The target is a phosphoesterase from an unclassified Lactobacillus, and the sequence shown may be only one domain of it. The binder is a single small protein of 83 residues.

Target sequence: MRILICSDAHGDEAILLDKLNKYPDFDHYFYLGDSELMENNLIFDKFVAVLGNMDYGDFPETVDLKDRGINFFLTHGHLFEVNRNLENLRAEAKKVGADVICFGHTHLLTVQEIDQQLIINPGSISQPRNFIQEKGTYVILEITDTTYQVFCYNRADQLLELPQNPLIFERTK

Starting binder sequence: QFKAILEFYNFHYKKFYELYKTLPENPENYEKYKEIAEQIETYLSQMQEPEFKEIRKKYEKLLEQFRERIRELEEEEERERRQ

A model of the two together, with the target as the first chain:
């Protein structure tokens, strides 16, 4: 199973379309908010999108998605105070039995695993906050029978120079 | 698993530390210092588990170093306004 994860494009429709064209045969396409595009934009025929704090469109605040026994919880994160810590986000995801939590808002690439929850923020594809990702970022999640593999890219489609990329996590279910 | 996560945060720590060493402490960089401090705070907030104790100490020290420079720049701006 392969999943494209993007967030926080802030009006950059072209970069989102570019990634859809580059990865046409993925199982899922997640967009974690703050597109500042209308919900009737054709990219949202592919992207499952959530409402960000800068969005005025009719997007859901959260999405629960299940595929092949894996539960995904999608949200922008602004409703759960993710700038302060991840406690409220994790608690909400636990209520729905999420295995994989995807969020945005902070514009900071985040990959964590806590209490069998894989937590991913793809960063901003358009407006990264830290100076170590001078280009925007996105994530490809590859799920095998035994692993989660988290590939972190810059918007120019180069793997980030992390000590481990992809980051590899063993599945417990 | 935890080792990969720890390496992720250590990698970012090193990048923030290089910015601390290389970014000139002058008024032009005041907003940059504030943005970096906010980023350090955000990553620090993600490391609540006891296993992060040592890396949290490194981030906390670096955050205080950035805050000191922010305070120094604010004090310099106030002195210039009084003149």
């Amino acid at each position: 199973m392969r999943i494209l994860i993007c967030s926080d494009a802030h009006g950059d429709e072209a970069i989102l379309l570019d990634k859809l064209n580059k990865y046409p045969d993925f199982d899922h396409y997640f967009y974690l908010g703050d597109s500042e595009l209308m919900e009737n934009n054709l990219i949202f025929d592919k992207f499952v999108a959530v409402l960000g704090n800068m969005d005025y469109g009719d997007f859901p605040e959260t999405v629960d998605l299940k595929d092949r026994g894996i539960n995904f919880f999608l949200t922008h994160g602004h409703l759960f105070e993710v700038n302060r810590n991840l406690e409220n986000l994790r608690a909400e995801a636990k209520k729905v039995g999420a295995d994989v939590i995807c969020f945005g808002h902070t514009h900071l690439l985040t990959v964590q695993e806590i209490d069998q929850q894989l937590i991913i923020n793809p960063g901003s594809i358009s407006q990264p906050r830290n100076f170590i990702q001078e280009k925007g970022t996105y994530v490809i999640l590859e799920i095998t029978d035994t692993t989660y593999q988290v590939f972190c890219y810059n918007r120019a489609d180069q793997l980030l120079e992390l000590p481990q990329n992809p980051l590899i996590f063993e599945r417990t279910k | 698993q935890f080792k990969a996560i720890l390496e992720f945060y250590n990698f970012h720590y090193k990048k923030f530390y290089e910015l601390y060493k290389t970014l000139p402490e002058n008024p032009e960089n005041y907003e940059k210092y504030k943005e970096i401090a906010e980023q350090i705070e955000t990553y620090l907030s993600q490391m609540q588990e006891p296993e992060f104790k040592e890396i949290r100490k490194k981030y906390e020290k670096l955050l205080e170093q950035f805050r000191e420079r922010i305070r120094e720049l604010e004090e310099e701006e106030e002195r210039e306004r009084r003149q």

Every structure and every outcome below is computed, by modelling each complex and scoring its interface; nothing has been measured.

Trial 1 makes two swaps in the starting design, Y43R and E49D. Y43, on the binder's second helix, lies against the target's L108 and uses its side chain to hydrogen-bond the backbone of L109. E49, in the loop after that helix, forms a salt bridge with the target's R90 and packs against I114. The double swap is a far poorer predicted binder, so the starting design remains the parent. The model finds no dependable placement for the variant, so its new contacts can't be read. A likely factor is that arginine puts a charge where an aromatic ring had rested on leucine, though E49D may contribute.

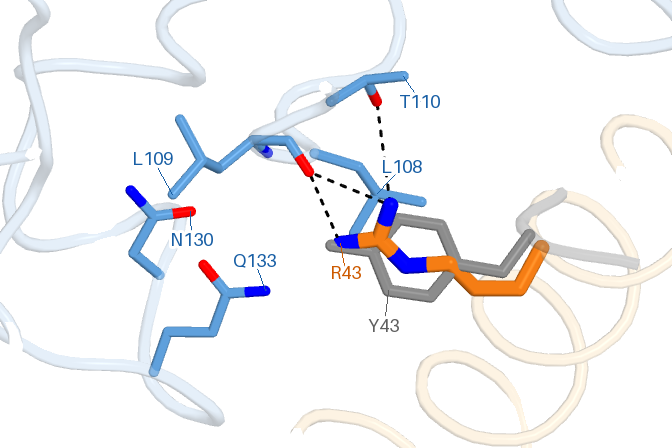
Close-up of Y43R beside the target's L108, L109, T110, N130 and Q133, with the old side chain in gray, the new one in orange and the target's residues in blue. The close-ups each come from a single predicted structure, whose polar contacts are dashed; the discussion ignores those that don't recur across predictions.

Trial 2 tests K15F with Y43M. K15, on the first helix, packs on the target's I132; Y43 has the role just described. This pair is predicted to weaken binding, and the parent stands. M43 still covers L108 but has no hydrogen bond to L109, and F15 makes only faint contact with N130 and K135. The binder also shifts, and Y9 loses its hydrogen bond to the target's Q112. Methionine can supply grease but not tyrosine's hydroxyl, which probably accounts for part of the loss.

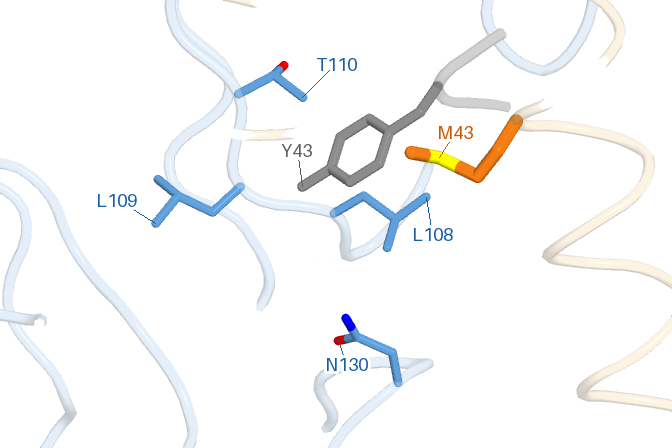
Close-up of Y43M beside the target's L108, L109, T110 and N130.

Trial 3 keeps K15F but pairs it with E7W. E7, near the start of the first helix, packs on P163 in a target loop. The combination is predicted to impair binding severely, and the parent is unchanged. No trustworthy pose emerges, so the contacts can't say which swap does the harm. Tryptophan's bulk at position 7 is a plausible suspect, since K15F also appears in trial 2, where the loss is smaller.

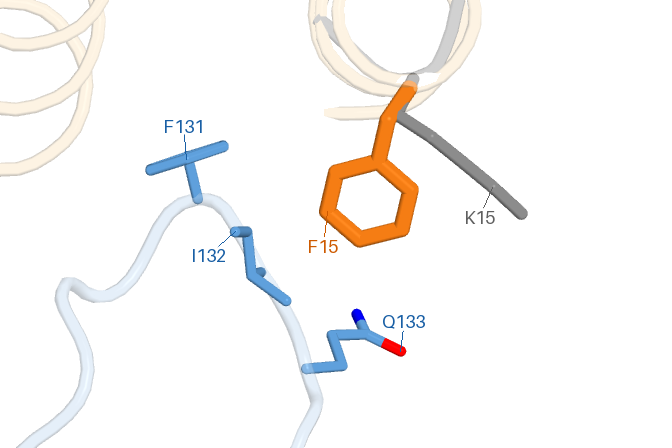
Close-up of K15F beside the target's F131, I132 and Q133.

Trial 4 combines A4F, L19F, E38Q and Y43I. A4 lightly brushes the target's Q164 and L167, L19 packs on F131, E38 has no lasting contact, and Y43 is still the tyrosine bound to L108 and L109. The set ranks far worse, and none of it is kept. Yet F4 gains packing on Q164, L167 and F169, and F19 adds I132 to F131. Against that, I43 keeps L108 but loses the bond to L109, the binder shifts, and Y9 again loses Q112. Extra greasy contact evidently doesn't make up for these losses, although four swaps together leave the blame shared.

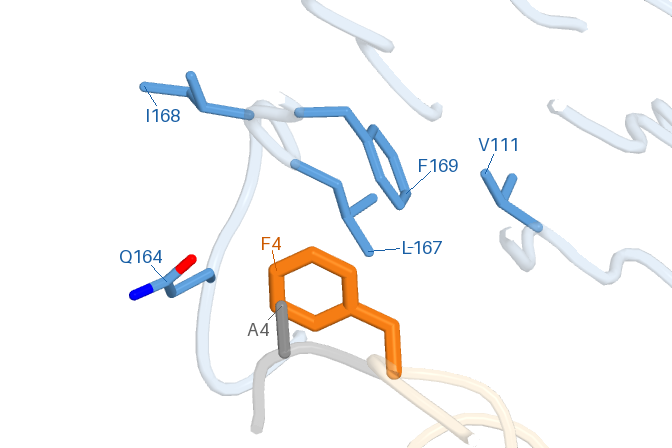
Close-up of A4F beside the target's V111, Q164, L167, I168 and F169.

Trial 5 pairs Q39A with E49Q. Q39, on the second helix, packs on the target's L108 and N130; E49 holds the salt bridge to R90 and the packing on I114. The pair is a better predicted binder, and both swaps carry forward into a new parent. On paper it gives contacts up: A39 keeps only L108, and Q49 merely grazes Q112 and E113. The contacts therefore don't explain the gain, and the two swaps can't be separated.

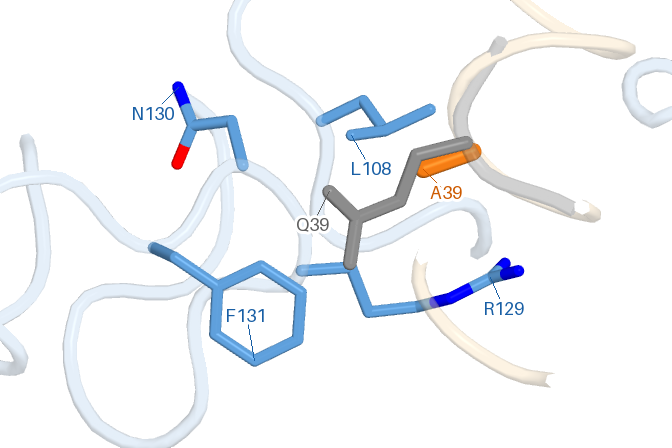
Close-up of Q39A beside the target's L108, R129, N130 and F131.

Trial 6 adds A4Y and I36V to the new parent. A4 still only brushes Q164 and L167, while I36, on the second helix, packs on the target's F131. Together they are predicted to be deleterious, and the parent holds. Y4 touches Q164 and I168 no more firmly than alanine did, and V36 has no steady contact with the target. Valine is shorter than isoleucine, which may be why F131 is left uncovered.

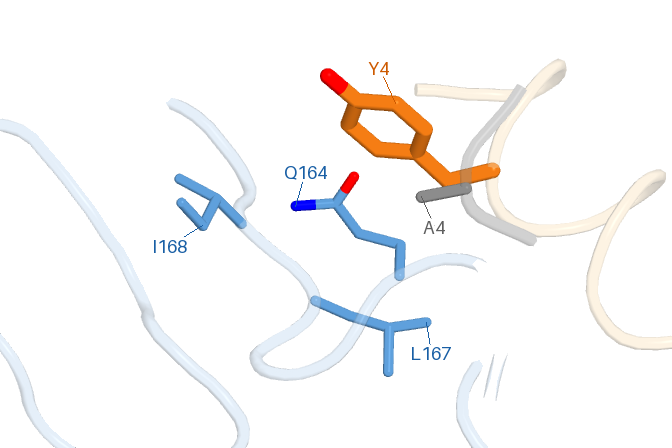
Close-up of A4Y beside the target's Q164, L167 and I168.

Trial 7 tries E35A and S45W, both on the second helix. E35 skims the target's R129 and F131, and S45 packs on N85. The result is predicted to be neutral, so the parent isn't replaced. A35 now packs on F131, and W45 rests on R84 instead of N85. A large aromatic ring is tolerated here but brings no visible advantage, perhaps because it trades one polar neighbor for another.

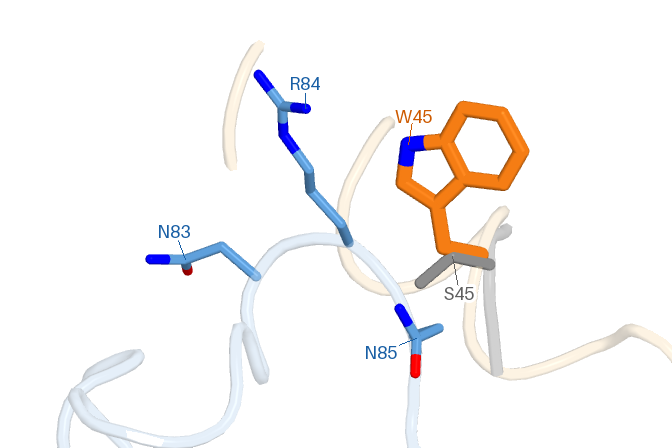
Close-up of S45W beside the target's N83, R84 and N85.

Trial 8 brings together E7Y, H12Q, I36V and Y43F. In the parent, E7 packs on P163, H12 on I132, I36 on F131, and Y43 on L108 with its bond to L109. This variant ranks far worse, and the parent stays. Y7 hardly meets P163, Q12 moves to N130, V36 loses F131, and F43 turns up against N130 instead of L108. Phenylalanine differs from tyrosine only by the missing hydroxyl, so losing that polar anchor probably matters, but three other swaps cloud the test.

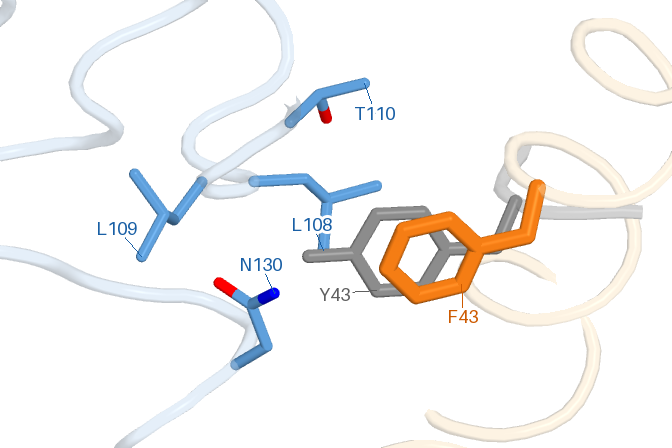
Close-up of Y43F beside the target's L108, L109, T110 and N130.

Trial 9 swaps F11L, F16H, Y43P and F52L. On the first helix, F11 packs on the target's E161 and L162 and F16 on N130; Y43 keeps its usual role, and F52, on the third helix, lightly touches Q112. Predicted binding drops sharply, and the parent is retained. The modelled complex has no reliable arrangement to inspect. Proline disfavors the middle of a helix, and three aromatic rings vanish as well, so the damage has several possible sources.

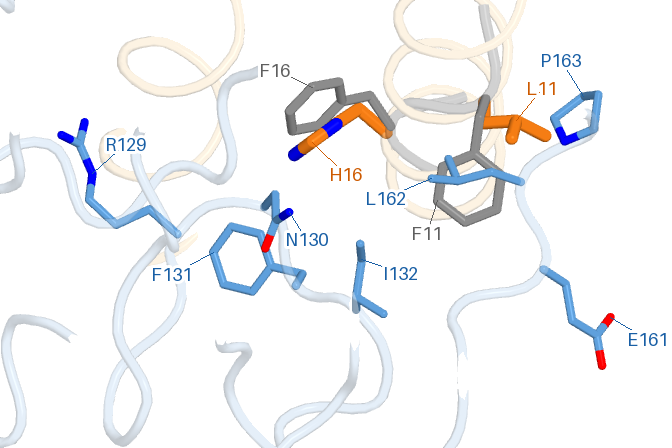
Close-up of F11L and F16H, with the variant laid onto the earlier design's pose, beside the target's R129, N130, F131, I132, E161, L162 and P163.

Trial 10 is a smaller test, A4I with Y43H. A4 has its light contact with Q164 and L167, and Y43 its packing on L108 and bond to L109. The variant is a much poorer predicted binder and is set aside. Again no dependable pose is available. Histidine is both aromatic and polar, but it is smaller than tyrosine and has no hydroxyl, so it may be a poor stand-in; A4I could share the fault.

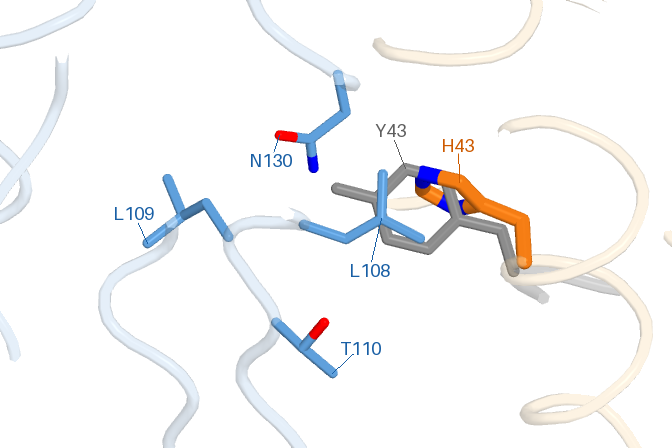
Close-up of Y43H beside the target's L108, L109, T110 and N130.

Trial 11 moves to the first helix with I5S and E7L. I5 packs on the target's Q112, E113 and F169, and E7 on P163. The pair is predicted to strengthen binding, and both swaps join the parent. S5 keeps Q112 and its side chain hydrogen-bonds the backbone of E113; L7 holds P163 and adds Q164. Nearby, Q1 gains contact with E113 and E170. A small polar group beside a strand, and a greasy one beside proline, plausibly suit their surroundings better, though the gain belongs to the pair.

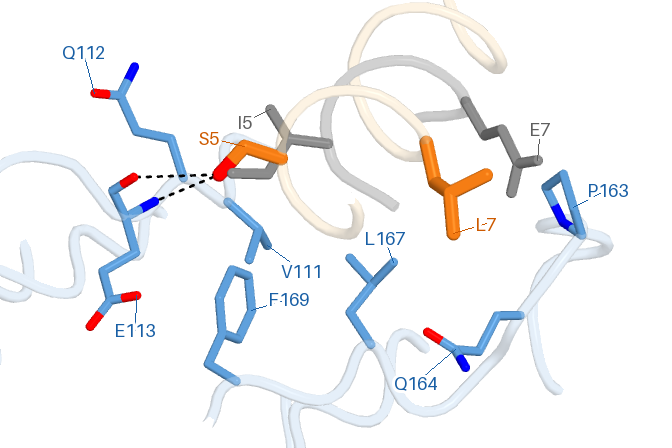
Close-up of I5S and E7L beside the target's V111, Q112, E113, P163, Q164, L167 and F169.

Trial 12 tests Y9Q and Q48L. Y9, on the first helix, hydrogen-bonds the target's Q112, while Q48, in the loop after the second helix, barely reaches N85 and E87. This variant ranks worse, and the parent is kept. L48 does pack on N85 and E87, but Q9 only grazes Q112, and Q49 loses a hydrogen bond to R90. Leucine next to two polar residues is a weak match, and the lost bond at Q112 probably costs more than that packing returns.

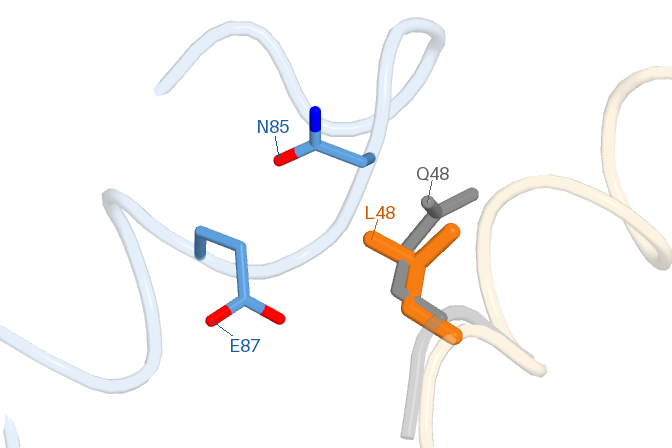
Close-up of Q48L beside the target's N85 and E87.

Trial 13 combines H12M, T42I, Q46Y and Q48K. H12 now only skims L109, I132 and Q133; T42, on the second helix, packs on T106 and L108; Q46, one turn further on, packs on L86 and T110 and hydrogen-bonds T110, with its own backbone reaching R90 and Q112; Q48 has its faint contact with N85 and E87. The set is predicted to improve binding, and all four swaps carry forward. Y46 packs on V82, N85, L86, F103 and T110, and its side chain hydrogen-bonds the backbone of V82. I42 keeps L108 and adds N83, while M12 and K48 have no steady contact. The broad reach of Y46 is the likeliest source of the gain, though it was not tested alone.

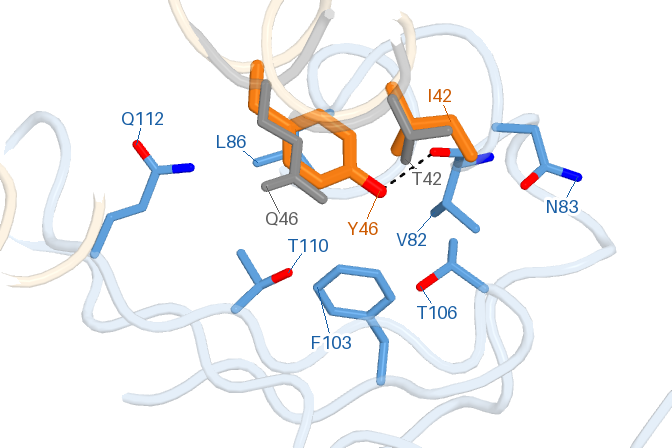
Close-up of Q46Y and T42I beside the target's V82, N83, L86, F103, T106, T110 and Q112.

Trial 14 swaps E35S and E77K. E35 barely touches the target's R129, and E77, on the third helix, touches nothing on the target. Binding is predicted to be essentially unchanged, and the parent stays. S35 faintly meets N130, and K77 is as free of the target as E77 was. Positions with so little contact have little to lose.

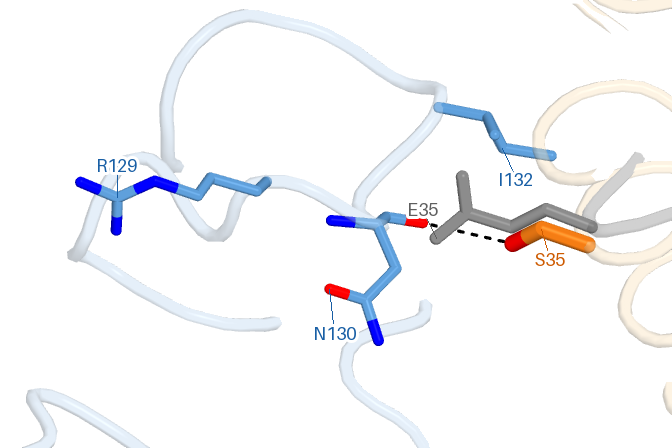
Close-up of E35S beside the target's R129, N130 and I132.

Trial 15 tests Q1W, S5H, L7M and E35D. Q1 lightly touches E113, F169 and E170; S5 packs on Q112 and bonds the backbone of E113; L7 packs on P163 and Q164; E35 brushes R129. The variant ranks level with the parent, which is not replaced. H5 keeps the bond to E113 and adds packing on E113 and F169, and D35 forms a salt bridge with R129 and a hydrogen bond to N130. However, M7 loses P163, W1 keeps only E170, and F8 lets go of V111. Gains and losses may simply cancel.

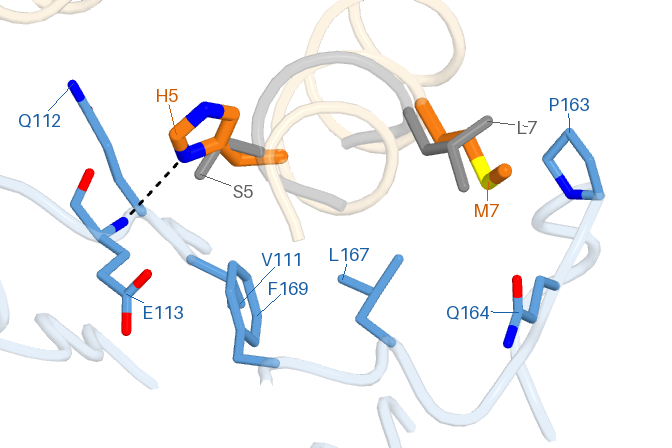
Close-up of S5H and L7M beside the target's V111, Q112, E113, P163, Q164, L167 and F169.

The best design overall is the parent that came out of trial 13, carrying Q39A, E49Q, I5S, E7L, H12M, T42I, Q46Y and Q48K. It is predicted to bind far better than the starting design, and its modelled interface is confident.

Final binder sequence: QFKASLLFYNFMYKKFYELYKTLPENPENYEKYKEIAEAIEIYLSYMKQPEFKEIRKKYEKLLEQFRERIRELEEEEERERRQ

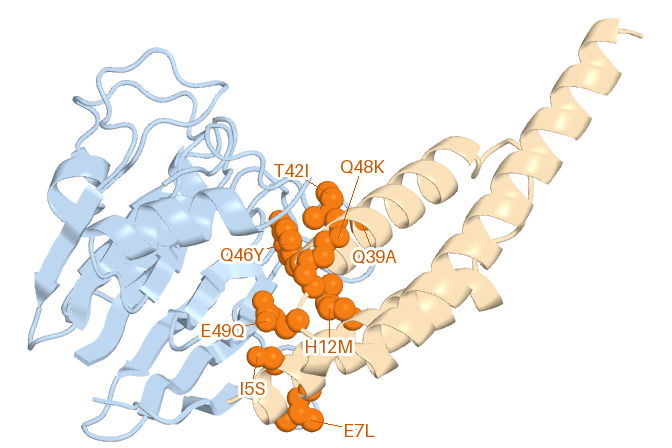
The whole final complex, with the target in pale blue, the binder in pale orange and the side chains that differ from the start as orange spheres.

For this target, the predictions favor a binder whose first two helices share the work. On the second helix, position 43 calls for tyrosine, which covers L108 and bonds the backbone of L109. Arginine, methionine, isoleucine, phenylalanine, proline and histidine all appeared in poorer variants, though always with other swaps. Position 46 appears to suit a large aromatic side chain with a hydroxyl, able to fill the space around V82, L86, F103 and T110, and position 42 accepts a greasy one against L108. Small alanine serves at 39, and isoleucine looks safer than valine at 36, facing F131.

On the first helix, position 9 seems to need tyrosine for Q112, and position 5 does well with a small polar residue that can bond the backbone of E113. Position 7 favors a flexible, greasy side chain such as leucine against P163; the bulky rings tried there came with large losses. Position 4 is best left as alanine, since phenylalanine, tyrosine and isoleucine all coincided with poorer predictions. F11 and F16 are also best kept, though they were only changed together.

Position 35 is forgiving: even a new salt bridge to R129 brought no net gain. Position 49 is less settled, because glutamine replaced a salt-bridging glutamate in a better variant without a clear reason. Above all, the predictions advise against giving up the anchors at L108, L109 and Q112 for extra greasy contact elsewhere.